Scientist: The binder covers a largely helical surface, where exposed leucines sit among polar side chains and loops. The target is a DNA-binding helix-turn-helix protein from Enterobacterales: MWISHLLTLCKIIIKEGIMIPKRLKYARISNGYTQEQLAELVGIQGANSSSRLSSYEVGRTEPPFSLVVKIANLLDYPEYYFYTIDDDLASDLLEMHRNRTNPTKNKFYSSVIEEKKLSKKVDEAKRLAIEIIDCLNK

The starting nanobody, numbered sequentially rather than by an antibody scheme, is: QVQLQESGGGLVQAGGSLRLSCAVSGILVSDAQMYWYRQAPGKQRELVAIINRNGIPFYADSAKGRFTISRDNTKNTVYLQMDNLKPEDTAVYYCNAKYEGVHYWGQGTQVTVSS

The predicted pose of the binder on its target:
């Protein structure tokens, strides 16, 4: 009995998110790859490799997460982009990923990131959080 | 001011080996996705290998099992080890860096494989 409940909870906990097919298609086309080229580079083997990739892009089948990680690494996309339902959030996450090493272009995140190196700026984020809490309690 | 300089090309007999180097300045190789391309006379430029920012390699089918891409972060240099070379590997080999969405190209190095 309790083993069956634990197995059910494990299945819920490890239940994979459904990959968003249009994210894969967009990422491939934006990087200038054909379905055949992408399949070749990430090691999708077999005579039907581009057909399998096409099936993922239209949502007919679900790719393994390990494959999505390989694709994300190849395309320099964050893997969570492919699992983000909201189009605007997905676009924002992608832009943040692209600009992660340029503090000039990543204004919001460069101030947070640099503050991990400089303890003085932790207080500014804390002050902003306190102001939000105060606003909610009015 | 990103600059890439390839070296290590030359003439080699079929079955031989060469190691190409791509010295990079202006960026860290660990902050870029690094590529090797090649272009044979009269053919379109083709991708050979990729090494991503985390050091994970990817290969075109023509290179799998024979070529190895690697990098040395302390020398800021990317390498292409080419083994079991064939006459069809004869081409100009180009290093490329993708950094913050922009591609930077080297001048290329000639590899000639005689039969």
């Amino acid at each position: 009995m309790w083993i069956s409940h634990l197995l059910t909870l494990c299945k819920i906990i490890i239940k994979e998110g459904i990959m968003i097919p249009k994210r894969l298609k967009y990422a491939r086309i934006s990087n200038g790859y054909t379905q055949e080229q992408l399949a070749e580079l990430v090691g999708i083997q077999g005579a039907n490799s581009s057909s399998r990739l096409s099936s993922y892009e239209v949502g007919r089948t679900e790719p393994p997460f390990s494959l999505v990680v390989k694709i994300a690494n190849l395309l320099d996309y964050p893997e969570y982009y492919f699992y983000t339902i909201d189009d605007d959030l997905a676009s924002d996450l992608l832009e943040m990923h692209r600009n992660r090493t340029n503090p000039t272009k990543n204004k919001f995140y460069s101030s947070v990131i640099e503050e991990k190196k400089l303890s003085k700026k932790v207080d500014e984020a804390k002050r902003l959080a306190i102001e939000i809490i105060d606003c909610l309690n009015k | 001011q990103v600059q890439l300089q390839e070296s290590g090309g030359g003439l080699v007999q079929a079955g031989g080996s060469l190691r190409l180097s791509c010295a990079v300045s202006g960026i860290l190789v660990s902050d870029a996705q690094m590529y090797w391309y090649r272009q044979a006379p009269g053919k379109q430029r083709e991708l050979v290998a990729i090494i991503n920012r985390n050091g994970i390699p990817f290969y075109a089918d023509s290179a799998k099992g024979r070529f190895t891409i690697s990098r040395d972060n302390t020398k800021n240099t990317v390498y292409l080890q080419m083994d079991n070379l064939k006459p069809e590997d004869t081409a100009v080999y180009y290093c490329n860096a993708k950094y913050e969405g922009v591609h930077y190209w080297g001048q290329g190095t000639q590899v000639t494989v005689s039969s």

Colleague: All the structures and binding outcomes here are computed, not measured. We compare each mutant with the incumbent, the best design so far.

Scientist: Is Asp31Val + Ile50Lys + Asn52Phe + Phe58Ser worth synthesizing for tighter binding?

Colleague: No, it is predicted to bind far worse, with no reliable pose. In the incumbent, CDR2's Ile50 and Phe58 rest on target Leu41, and Phe58 also covers target Asn73 and Leu74. Asp31 and Asn52 only graze the target. Lysine and serine probably suit that greasy patch poorly, though no mutation is isolated.

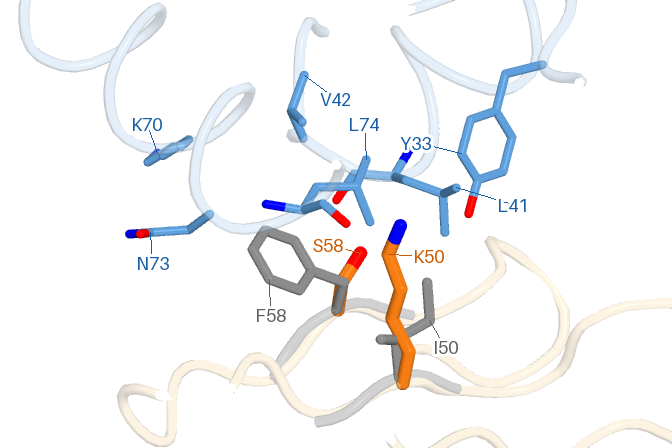
Phe58Ser and Ile50Lys overlaid on the earlier pose near target Leu41, Asn73 and Leu74, with old side chains gray, new ones orange and target residues blue. The close-ups each come from a single predicted structure, whose polar contacts are dashed; some don't hold up in repeat predictions, and the text doesn't count them.

Scientist: Does Ile50Trp + Asn52Thr + Arg53Phe + Tyr99His gain or lose affinity?

Colleague: It is expected to lose a great deal, and its placement is uncertain. Tryptophan may be too bulky for Ile50's place against target Leu41, while CDR2 loses Arg53's charge. Asn52 and CDR3's Tyr99 have little contact to lose.

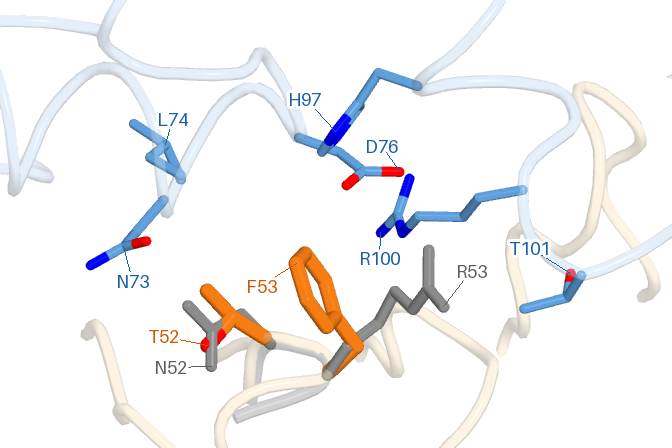
Arg53Phe and Asn52Thr overlaid on the earlier pose near target Asn73, Asp76 and Arg100.

Scientist: Would swapping in Arg53Asn improve our hit?

Colleague: No, it is a predicted setback, without a dependable pose. Binder Arg53 lies near target Arg100, so removing the repulsion might seem helpful. But target Asp76 is also nearby, and I suspect a long, positive side chain suits that spot.

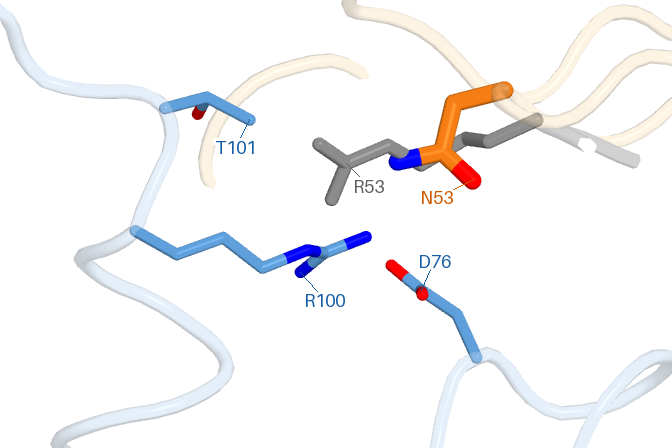
Arg53Asn beside target Asp76, Arg100 and Thr101.

Scientist: Is Tyr35Ile + Asn54Asp + Phe58Leu + Tyr59Phe worth making?

Colleague: No, much weaker binding is expected, with no settled placement. Binder Tyr35, Asn54 and Tyr59 only brush the target, whereas Phe58 spreads across the leucine patch. Leucine may not replace that broad ring, although the other mutations could contribute.

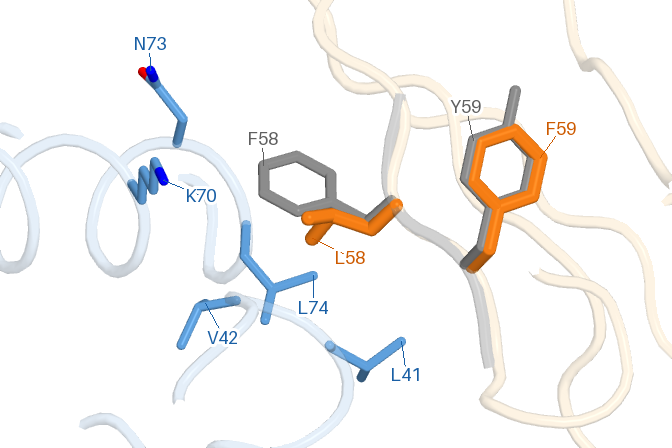
Phe58Leu and Tyr59Phe overlaid on the earlier pose near target Leu41, Asn73 and Leu74.

Scientist: How does affinity fare with Ile50Met + Arg53Thr + Phe58Gly + Glu100Asp?

Colleague: It is predicted to fall sharply, and the docking is unreliable. Glycine removes the binder's Phe58 ring, Arg53 disappears, and Ile50 becomes more flexible. CDR3's Glu100, which hydrogen-bonds to target Asn102, is also shortened. Their effects can't be separated.

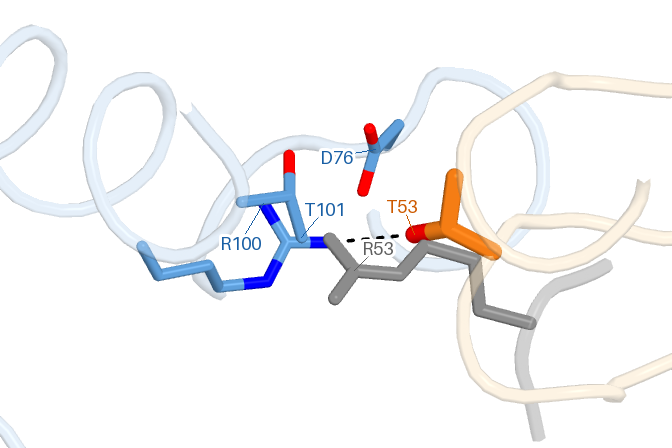
Arg53Thr beside target Asp76, Arg100 and Thr101.

Scientist: Would Tyr59His improve on the incumbent?

Colleague: No, it is modelled as a step back, with no trustworthy pose. CDR2's Tyr59 just skims target Leu41, so contacts don't explain this. Perhaps the larger, less polar ring supports the binder's own fold.

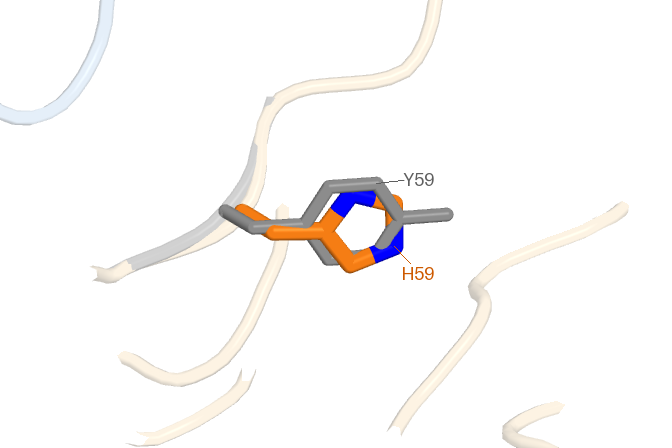
Tyr59His overlaid on the earlier pose, with no target residue close enough to draw.

Scientist: Should we synthesize Gln33Trp?

Colleague: No, it is predicted to bind worse, and no convincing complex emerges. CDR1's Gln33 hydrogen-bonds to the backbone of target Leu74. Tryptophan's rigid double ring may not fit there while offering an equivalent bond.

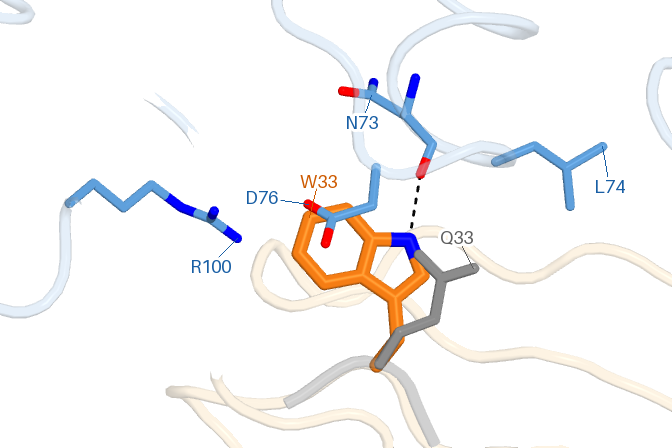
Gln33Trp beside target Asn73, Leu74 and Asp76.

Scientist: Does Leu28Ala + Asn54Gly + Pro57Glu + Glu100Gln gain or lose?

Colleague: Its computed affinity falls, and the pose is doubtful. Binder Leu28 and Pro57 make no steady contact, Asn54 grazes target Asn73, and Glu100 bonds to target Asn102. Adding glycine and removing proline could loosen CDR2, but that is conjecture.

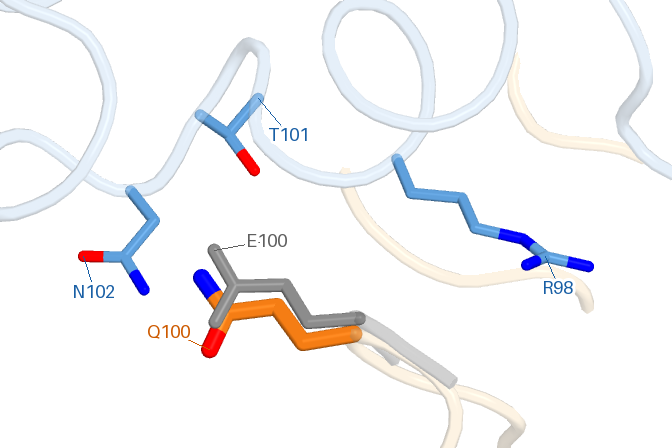
Glu100Gln beside target Arg98, Thr101 and Asn102.

Scientist: Would Glu100Gln alone be an improvement?

Colleague: No, it is predicted to be a lateral change. Glutamine gives up the hydrogen bonds to target Asn102 and only brushes it. Those bonds seem dispensable here, so the previous loss probably involves the other mutations.

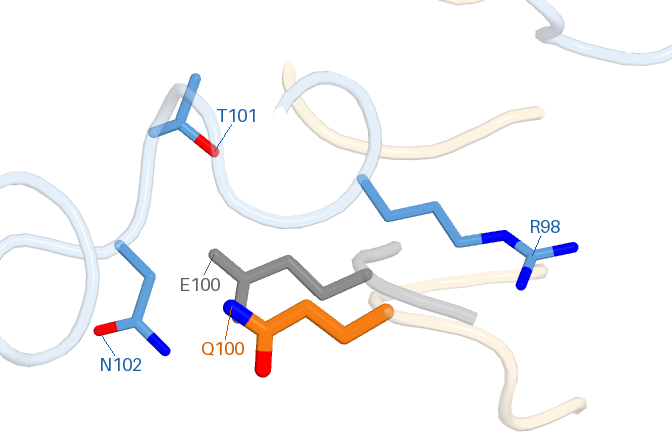
Glu100Gln near target Thr101 and Asn102.

Scientist: Is Asp31Trp worth synthesizing?

Colleague: Yes, it is predicted to bind more tightly and becomes the incumbent. CDR1's Asp31 hardly reaches target Thr101. Tryptophan lies against target Thr101 and Asn102 and hydrogen-bonds to the Thr101 backbone, while binder Arg53 gains a bond to the backbone of target His97. The large ring seems to bridge a gap that aspartate leaves open.

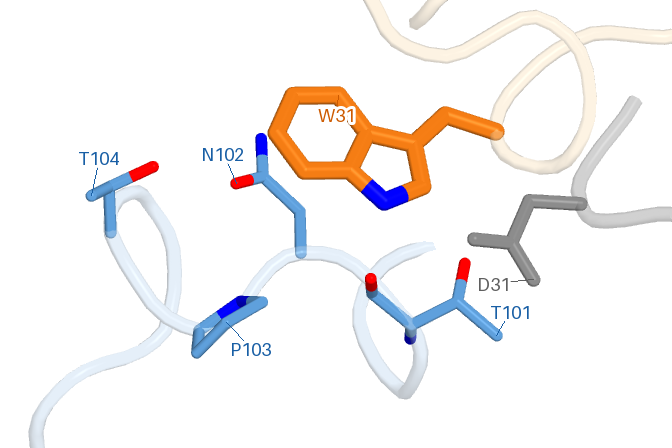
Asp31Trp beside target Thr101, Asn102 and Pro103.

Scientist: Which way does Tyr35Phe + Phe58Ile move affinity?

Colleague: The prediction is downward. Binder residue 35 grazes target Tyr33 either way. In this incumbent, Phe58 covers target Asn73 and Leu74; isoleucine touches Leu41 and Leu74 instead. Binder Ile56 also leaves target Asn73, and binder Lys64 loses its bond to the backbone of target Glu40. That suggests the ring helps seat its neighbours, though neither mutation is tested alone.

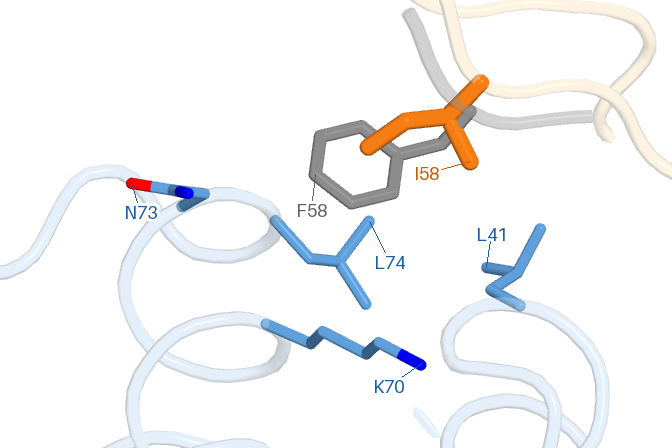
Phe58Ile among target Leu41, Lys70, Asn73 and Leu74.

Scientist: Would switching to Asn54Tyr + Glu100Tyr help?

Colleague: No, it is a large predicted setback, with no credible pose. Binder Asn54 now hydrogen-bonds to target Arg100, and binder Glu100 forms a salt bridge with target Lys105. Tyrosines remove that charge pairing and may crowd both polar sites.

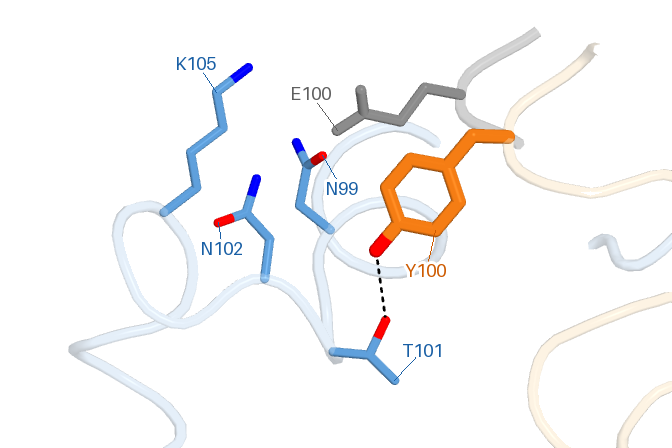
Glu100Tyr beside target Asn102 and Lys105.

Scientist: Is Gln33Tyr + Tyr59Phe worth making?

Colleague: Yes, tighter binding is expected, and both mutations carry forward. Binder Tyr33 trades glutamine's bond to target Leu74 for backbone bonds to target Asn73 and Asp76, and nestles against all three. Binder residue 59 still only skims the target, so Tyr33 is the likelier contributor. Its slimmer, hydroxyl-tipped ring may fit where tryptophan does not. The gain comes despite binder Trp31 losing its packing on target Thr101, and Arg53 its bond to target His97.

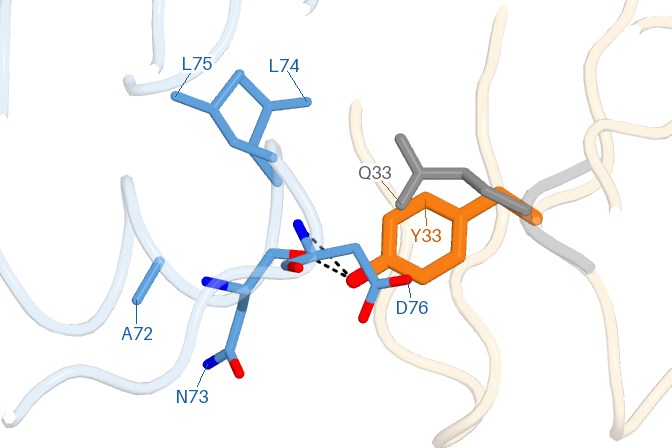
Gln33Tyr beside target Asn73, Leu74 and Asp76.

Scientist: What happens to affinity with Tyr33His + Phe58Leu?

Colleague: It is modelled to drop steeply, leaving no clear pose. Both binder rings lie against target Asn73 and Leu74. Histidine may fall short of tyrosine's backbone partners, and leucine offers less surface than phenylalanine. Either could be responsible.

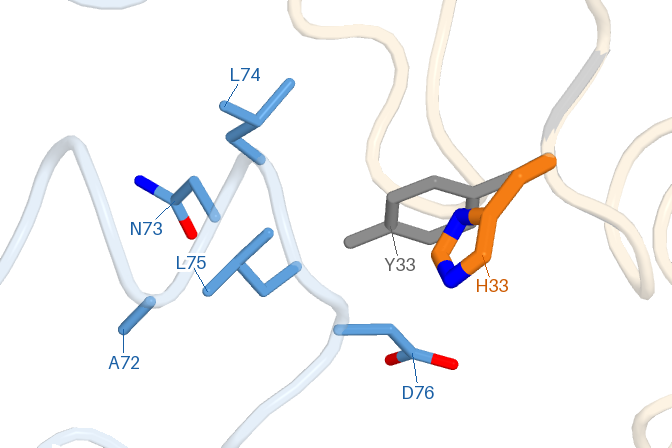
Tyr33His overlaid on the earlier pose near target Asn73, Leu74 and Asp76.

Scientist: Would Leu28Ala improve our hit?

Colleague: No, predicted binding is about the same, so the incumbent stays. This CDR1 position makes no lasting target contact with either side chain.

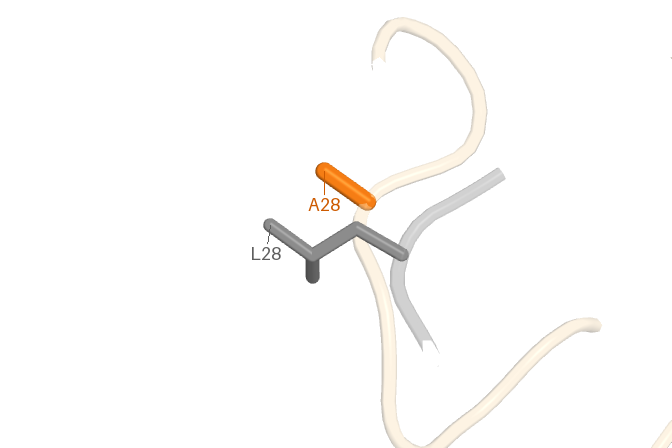
Leu28Ala, with no target residue close enough to draw.

Scientist: Is Tyr99Phe + Glu100Asp + Val102Gln + His103Arg worth synthesizing?

Colleague: Yes, it is predicted to bind better, and all four CDR3 mutations are kept. Binder Phe99 rests on target Asn102, which Tyr99 does not steadily touch. Binder Asp100 keeps glutamate's hydrogen bond to that asparagine and adds a salt bridge to target Lys105, while binder Arg53 gains a bond to target Thr101. Binder residues 102 and 103 remain out of contact. Positions 99 and 100 look responsible, but nothing isolates them.

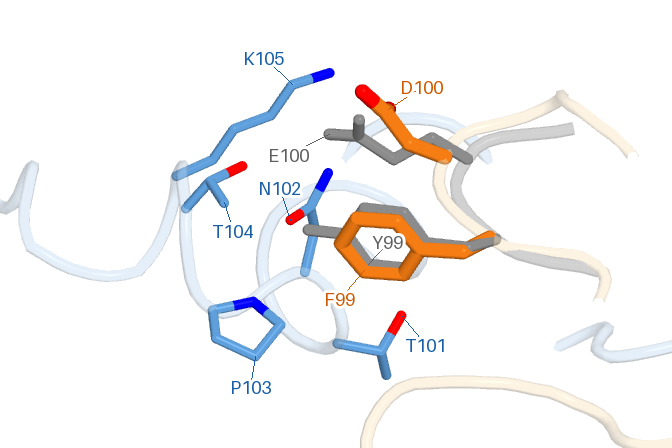
Glu100Asp and Tyr99Phe beside target Asn102 and Lys105.

Scientist: Which design is best overall?

Colleague: That one, with a confidently modelled interface and far better predicted binding than the start. It carries Asp31Trp + Gln33Tyr + Tyr59Phe + Tyr99Phe + Glu100Asp + Val102Gln + His103Arg: QVQLQESGGGLVQAGGSLRLSCAVSGILVSWAYMYWYRQAPGKQRELVAIINRNGIPFFADSAKGRFTISRDNTKNTVYLQMDNLKPEDTAVYYCNAKFDGQRYWGQGTQVTVSS

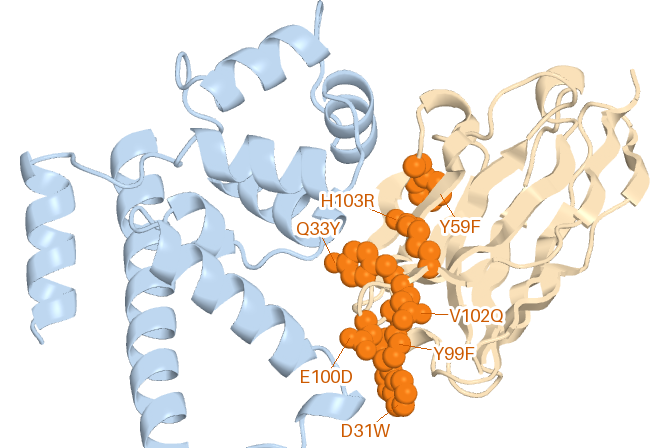
The final complex, with the target pale blue, the binder pale orange and side chains that differ from the start as orange spheres.

Scientist: So what does this target want from a binder?

Colleague: The predictions favor hydrophobic cover over target Leu41 and Leu74, supplied by binder Leu47, Ile50 and Phe58, with Tyr33 bonding to the target backbone at Asn73 and Asp76. Binder Asp61 and Lys64 hold the edge at target Glu40.

They also favor a large ring at binder position 31, which ends up against target Pro103, and arginine at 53, which finally forms a salt bridge with target Asp76. In CDR3, Phe99 and a short acid at 100 suit target Asn102 and Lys105.

They disfavor tryptophan at binder position 33, asparagine at 53, histidine at 59, and tyrosines at 54 and 100 together. Every mutant replacing Phe58 is predicted to bind worse, always alongside other mutations, so keeping that ring is the cautious choice.